User: One glutamate stands out at this site, the only charged residue among those the target's strands contribute. The target is the ligand binding domain-containing protein of an MmyB-like transcription regulator from Actinomycetes, and the binder is a 69-residue minibinder.

Target sequence: MSTVPVFVQNGRLDPIAANHLGRALFCFLFEDPERPMNAARFVFLDARAQDFYRDWESTAEQIVAILRTILHTEAGRNPYARALTDLVGELSTRSDQFRTLWASHIVRERRTGIKSIHHPIVGDLDLTYEGMQLAAEPELLLLAYAGVPGSASSDGLQLLAGWVAGKEYPSGAAISVQGNETATGA

Starting binder: ERIRNFGPLEAPGKPGRMLQVVVVNGVPRLVAVTPEEAERIERLAEEQSDDAVEALEEFLDELERRNRR

Backbone model:
């Protein structure tokens, strides 16, 4: 149950809800827990993204495909239409890679696949993912990730879950509060 | 599995808002829940019977109606 990282993002790809493991898996997005970073901005504008996503080019293509699908589907009725257009404009201005991919008209949306991550705490993870639109609010996208059972990636998620649980569990009063991942991280 | 419960989620910058994501027969639903309601969903998700699926769909419908208000 708690070993499945999950988050929900809106039609602009802002995270709007996540479980604890989801926040820990995408730690760079949630460095400011009150203002998580936009997923597309992370991929195209944050220098850490190309180390974090070992398959960055595939991830970048997926982000562009998602944005194009949302924009196409919701052009006339999307409450995020202006915000999405502004985001695309920003990414187009600041990222050559985004401009190139956007111009290529990638439209292949993937609902499942593999995400290859180099996590700063637990190391390399190859995770299956599922993207699902919520039925009542189709602009919202649910993302869930999993390691293949018995794989090193499944073990890595278990380690991350244990690290998160130690952080949330008040064993020894405040000692476990610190997410002292800084001992090994950037 | 016919019921996949992803447990409670938290919204960034929100005070105590508990949201639950549950997928029933491939249909993902997001609902605001109390702790008791989340616990009920978890028990139904553990059961995985035909009766549990039906009860959960009815319960989620009720919660979604509440949330739309």
């Amino acid at each position: 149950m708690s070993t499945v990282p999950v988050f929900v993002q809106n039609g602009r790809l802002d995270p709007i809800a996540a479980n604890h493991l989801g926040r820990a898996l995408f730690c760079f997005l949630f460095e400011d827990p009150e203002r998580p970073m936009n997923a597309a901005r992370f991929v195209f504008l944050d220098a850490r993204a190309q180390d974090f996503y070992r398959d960055w080019e595939s991830t970048a293509e997926q982000i562009v495909a998602i944005l194009r699908t949302i924009l196409h589907t919701e052009a006339g009725r999307n409450p995020y239409a202006r915000a999405l257009t502004d985001l695309v404009g920003e990414l187009s201005t600041r990222s050559d890679q985004f401009r190139t991919l956007w111009a290529s008209h990638i439209v292949r949306e993937r609902r499942t696949g593999i995400k290859s991550i180099h996590h700063p705490i637990v190391g390399d993870l190859d995770l299956t993912y599922e993207g699902m639109q919520l039925a009542a609010e189709p602009e919202l996208l649910l993302l869930a990730y999993a390691g293949v059972p018995g794989s090193a990636s499944s073990d890595g998620l278990q380690l991350l879950a244990g690290w998160v649980a130690g952080k949330e569990y008040p064993s020894g009063a405040a000692i476990s509060v610190q997410g002292n991942e800084t001992a090994t991280g950037a | 599995e016919r019921i996949r419960n992803f447990g409670p989620l938290e919204a960034p910058g929100k005070p105590g808002r508990m949201l639950q994501v549950v997928v029933v027969n491939g249909v993902p639903r997001l609902v605001a829940v109390t702790p008791e309601e989340a616990e009920r969903i978890e028990r139904l998700a553990e059961e995985q019977s035909d009766d549990a699926v039906e009860a959960l769909e009815e319960f989620l419908d009720e919660l979604e109606r509440r949330n739309r208000r």

How do they meet?

Model: That glutamate, the target's Glu130, forms a salt bridge with binder Arg4. The binder's first strand runs along target residues 16 to 19, and its other two strands rest on Met132, Leu134 and Leu142. All structures and changes in binding here come from computation, with nothing measured. Each round edits the working design, the best binder so far.

User: What happens with Glu10 to Gln and Glu42 to Tyr?

Model: The prediction is about level. Gln10, on the first strand, keeps the backbone hydrogen bond to target Ala18 but loses the salt bridge to Arg23. Helical position 42 stops grazing target Met1, and binder Leu9 leaves target Val6. That salt bridge seems dispensable, but neither edit is kept.

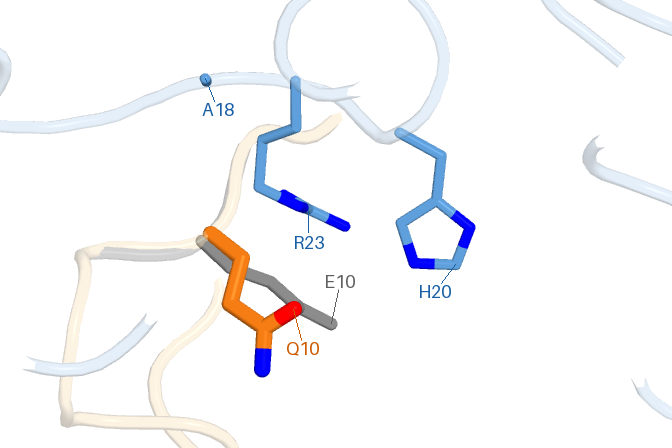
Glu10 to Gln near Ala18, His20 and Arg23, with the old side chain gray, the new one orange and target residues blue. In every panel, a dashed line is a polar contact in that particular model; some don't hold up in repeat predictions, and the text doesn't count them.

User: And Arg4 to Glu with Leu30 to Tyr?

Model: This is expected to be a far weaker binder. It has no reliable pose, so its contacts are unknown. Glu4 might repel target Glu130, and tyrosine may be too bulky where third-strand Leu30 lay against target Leu134. The two effects cannot be separated.

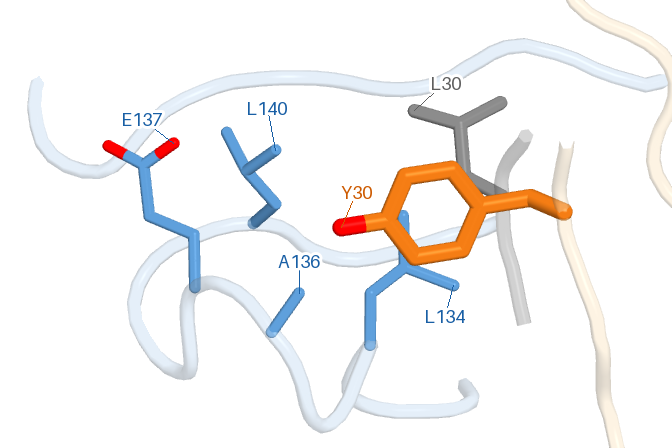
Leu30 to Tyr with target Leu134, Ala136, Glu137 and Leu140.

User: What about Gly13 to Ala and Arg68 to Glu?

Model: Predicted binding hardly moves. Loop residue Gly13 only brushes target Pro33 and Glu34, and alanine makes no lasting contact. Position 68, in the second helix, stays free of the target with either charge.

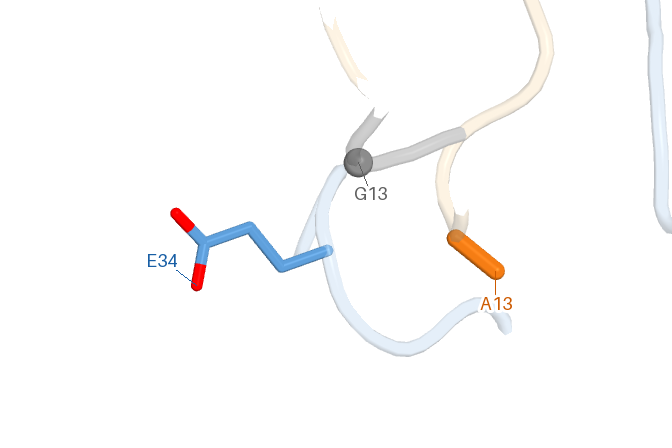
Gly13 to Ala beside target Glu34.

User: How do Phe6 to Ile and Val23 to Ile fare?

Model: They come out behind in the prediction. The binder's first-strand Phe6 covers target Val4, Val6 and Ala144, while isoleucine reaches only Val6. On the second strand, Ile23 settles against target Met132, which valine barely reached. Losing the broad ring may outweigh that gain, though neither edit is tried alone.

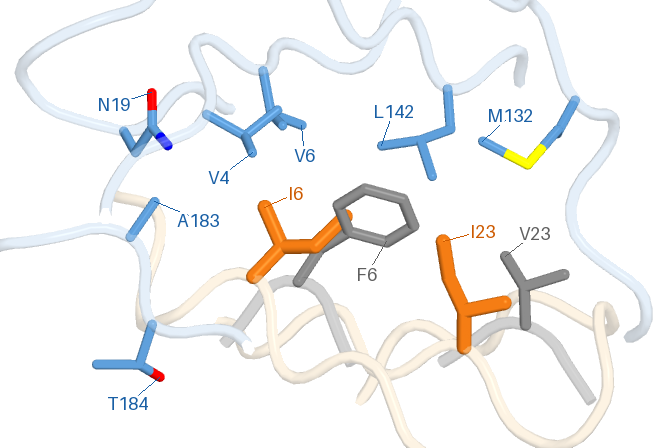
Phe6 to Ile and Val23 to Ile among target Val4, Val6, Asn19, Met132 and Leu142.

User: What does Arg4 to Lys do?

Model: A weaker binder is expected. Lysine keeps the positive charge, yet the bridge to target Glu130 disappears. Arginine's longer reach and forked tip, which can engage both carboxylate oxygens, probably matter.

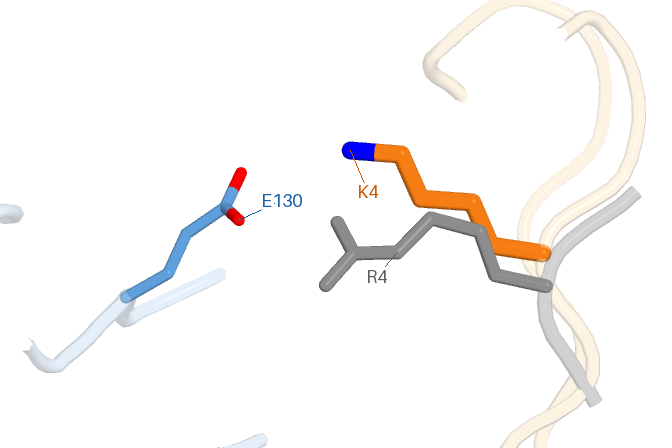
Arg4 to Lys near target Glu130.

User: And Arg68 to Phe?

Model: The prediction shows little change. Neither side chain holds on to the target, so the ring gains no partner. Binder Pro28 loses touch with target Met132, at no evident cost.

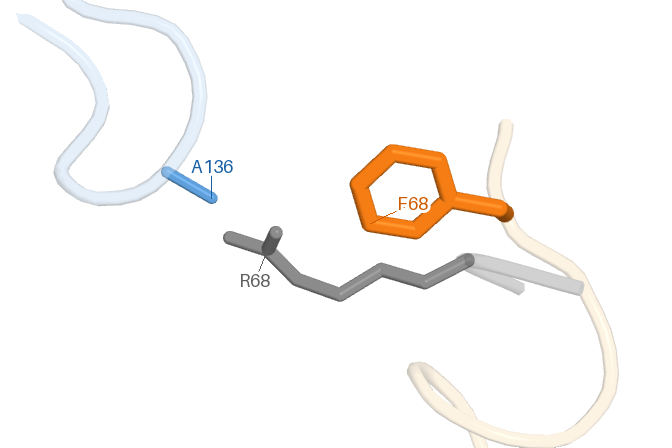
Arg68 to Phe with target Ala136.

User: What comes of Pro8 to Val with Pro12 to Val?

Model: The pair comes out far ahead in the prediction and enters the working design. Position 8, on the first strand, just skims target Asn19 before and after. In the loop, Val12 keeps proline's contacts with target Ile16 and Pro36 and adds a backbone hydrogen bond to Ile16. Valine has the backbone NH that proline lacks, and it suits strands, so both edits may help the first strand pair with the target. Neither can take sole credit.

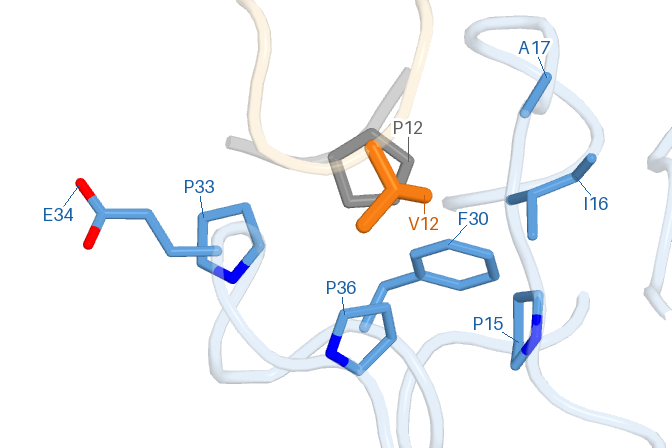
Pro12 to Val among target Pro15, Ile16, Ala17, Phe30 and Pro36.

User: What about Glu46 to Asp?

Model: It is roughly even with the working design in the prediction. Neither acid makes a stable target contact from this spot in the first helix.

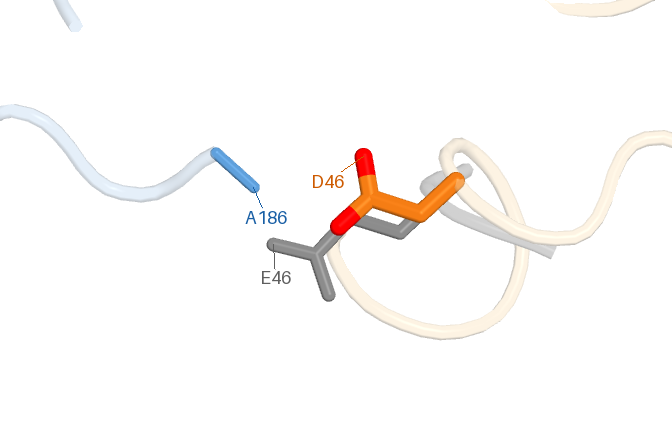
Glu46 to Asp with target Ala186.

User: And Leu9 to Gln?

Model: Expect a much weaker binder. Like leucine, glutamine lies against target Val6, Ala17, Ala18 and Asn19, and it even adds a hydrogen bond to the Asn19 backbone. That bond probably cannot repay the cost of taking a polar amide out of water and into a largely hydrophobic patch.

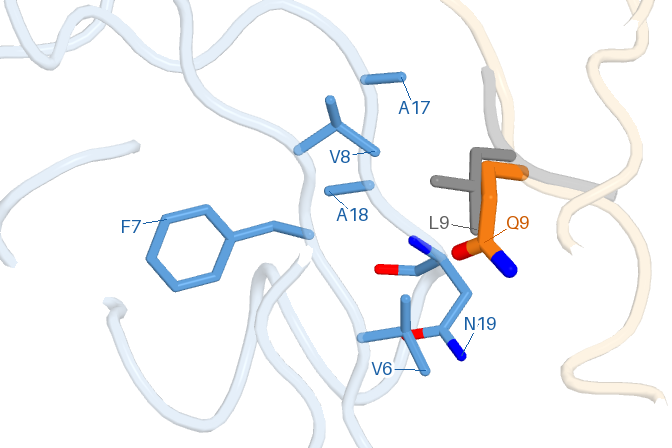
Leu9 to Gln among target Val6, Phe7, Val8, Ala17, Ala18 and Asn19.

User: How does Glu42 to Asp do?

Model: Predicted binding stays about the same. In the working design this helix position has no firm contact with the target, and the shorter acid finds none.

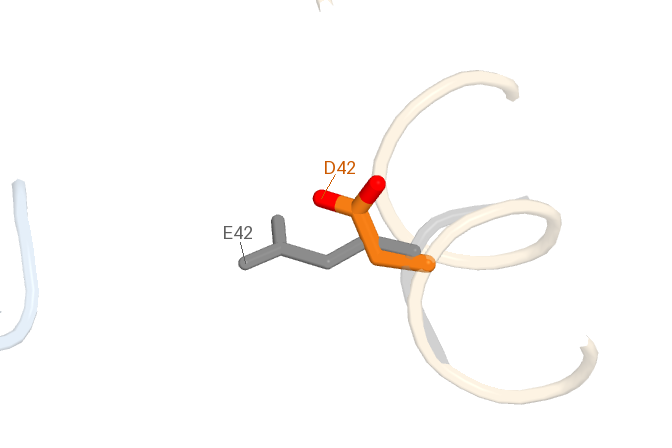
Glu42 to Asp, with no target residue near enough to draw.

User: And Val27 to Thr?

Model: It is neither ahead nor behind in the prediction. Both similarly shaped side chains only graze target Ala135 from the third strand, so the hydroxyl likely stays exposed to water.

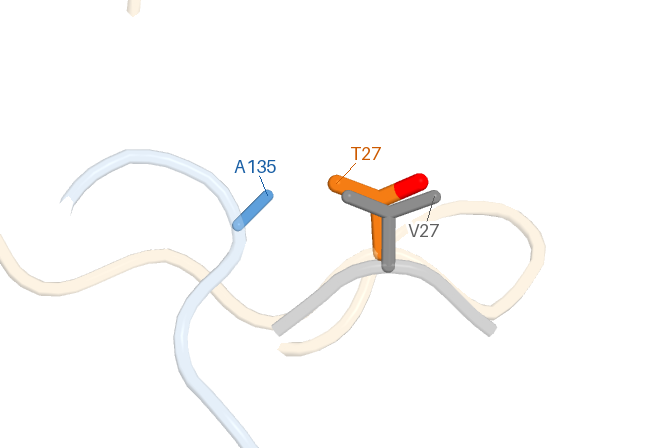
Val27 to Thr beside target Ala135.

User: What happens with Pro28 to Ala?

Model: The prediction is essentially unchanged. This third-strand residue loses contact with target Met132, but still rests on Leu134 and keeps the working design's backbone hydrogen bond to Ala135. Those two contacts seem to suffice.

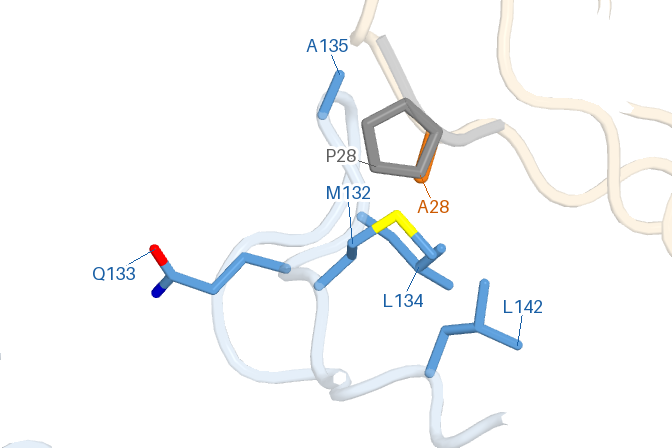
Pro28 to Ala with target Met132, Gln133, Leu134, Ala135 and Leu142.

User: What about Val21 to Glu?

Model: It comes out behind in the prediction. Both residues press on target Leu142 from the second strand, but glutamate brings a larger, charged side chain to a nonpolar surface, a likely mismatch.

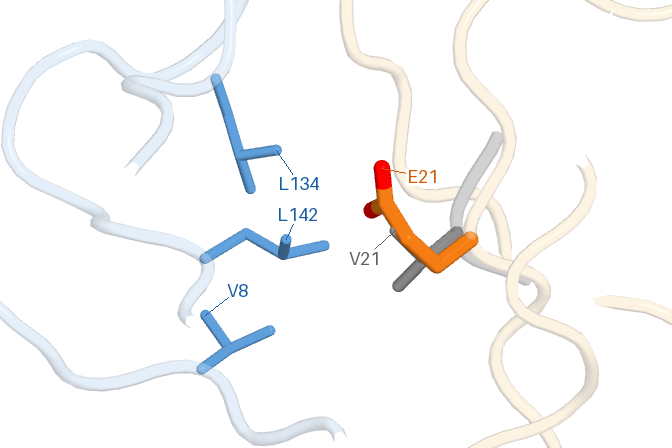
Val21 to Glu near target Val8, Leu134 and Leu142.

User: And Gly13 to Tyr?

Model: About the same binding is expected. A faint contact with target Pro33 and Glu34 gives way to an equally faint one with Ile16, so the ring appears to find no pocket.

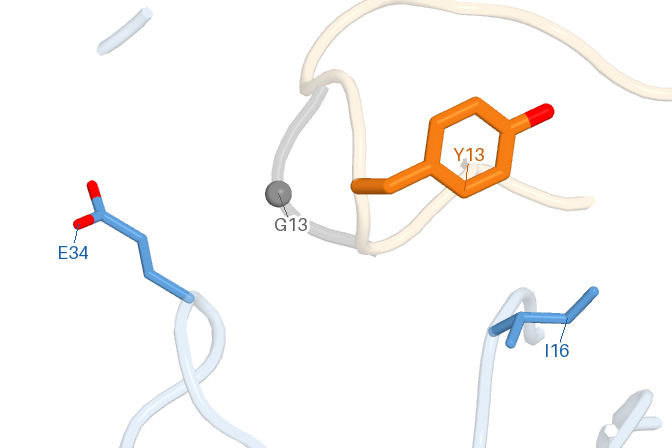
Gly13 to Tyr with target Ile16 and Glu34.

User: How does Arg4 to Val fare?

Model: It is expected to be a weaker binder. Short, uncharged valine cannot bridge to target Glu130 and picks up no other lasting contact. As with lysine, the lost bridge is the likely cause.

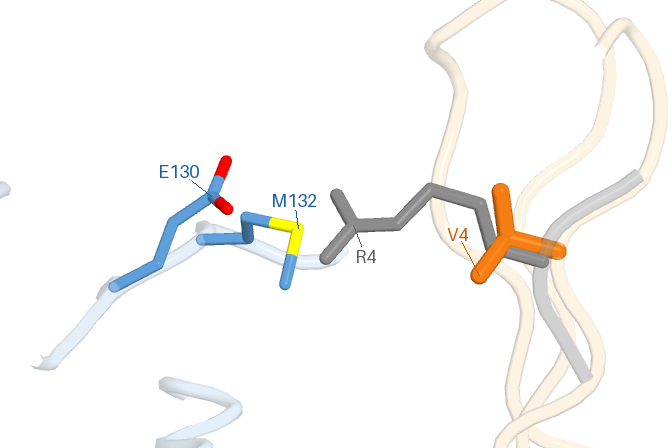
Arg4 to Val near target Glu130 and Met132.

User: And Arg4 to Lys together with Leu9 to Arg?

Model: They fall far behind in the prediction. No trustworthy pose emerges, so the fate of the contacts with target Glu130 and the patch around Ala17 is unknown. Lys4 alone costs less, which suggests that a long, charged residue in leucine's hydrophobic seat adds to the damage.

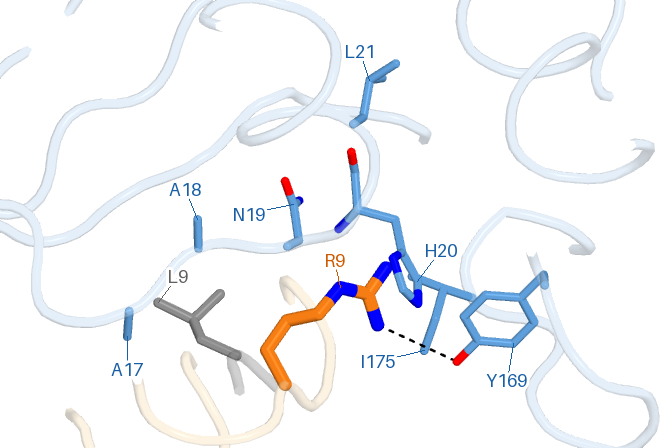
Leu9 to Arg among target Ala17, Ala18, Asn19, His20 and Leu21.

User: What does Val21 to Ala do?

Model: A stronger binder is expected, and the working design takes on Ala21. Alanine still touches target Leu142, while binder Pro28 gains a contact with target Gln133. A smaller nonpolar residue may let the binder's sheet sit closer, which also fits glutamate's poor showing here.

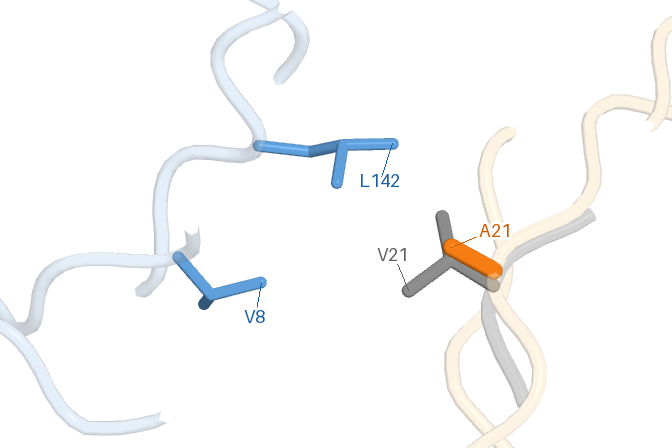
Val21 to Ala beside target Val8 and Leu142.

User: And Pro28 to Ala with Glu46 to Asp?

Model: The prediction puts them about level with the working design, so neither is kept. Ala28 gives up target Met132 and Gln133 but retains Leu134 and the backbone bond to Ala135. Position 46 still has no partner, and binder Phe6 gains target Leu142. The Gln133 contact alone therefore seems unlikely to explain the benefit of Ala21.

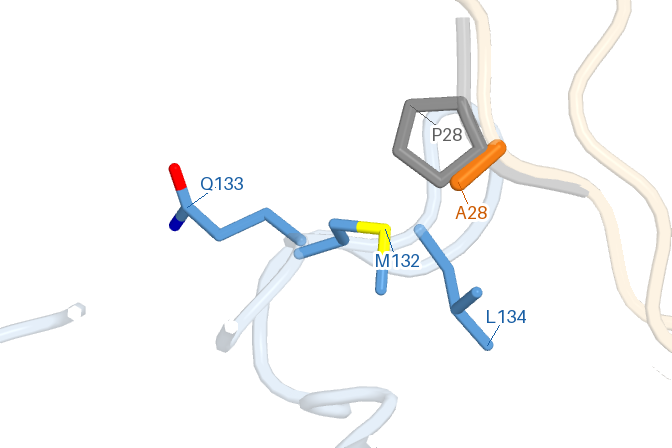
Pro28 to Ala with target Met132, Gln133 and Leu134.

User: Which design is best overall, and what does this target want?

Model: The best carries Pro8 to Val, Pro12 to Val and Val21 to Ala. It comes out far ahead of the start in the prediction, with a confidently modelled interface.

Final binder: ERIRNFGVLEAVGKPGRMLQAVVVNGVPRLVAVTPEEAERIERLAEEQSDDAVEALEEFLDELERRNRR

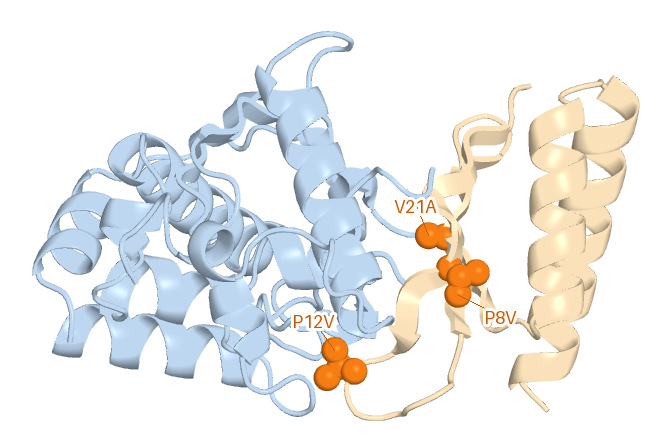
The whole final complex, with the target pale blue, the binder pale orange and side chains that differ from the start as orange spheres.

The predictions favor arginine at binder position 4 to reach target Glu130, leucine at 9 against Val6, Ala17 and Ala18, and small, nonpolar alanine at 21 against Leu142. They favor valines over prolines at 8 and 12, taken as a pair, with backbone hydrogen bonds from binder 10, 12 and 28 to target Ala18, Ile16 and Ala135. Phenylalanine at 6 and leucine at 30 cover further hydrophobic surface and look worth keeping, though each is only changed alongside another edit.

Binder positions 13, 27, 28, 42, 46 and 68 tolerate the substitutions tried. The predictions disfavor replacing Arg4, even with lysine, putting a polar or charged side chain at 9, and placing an acid at 21.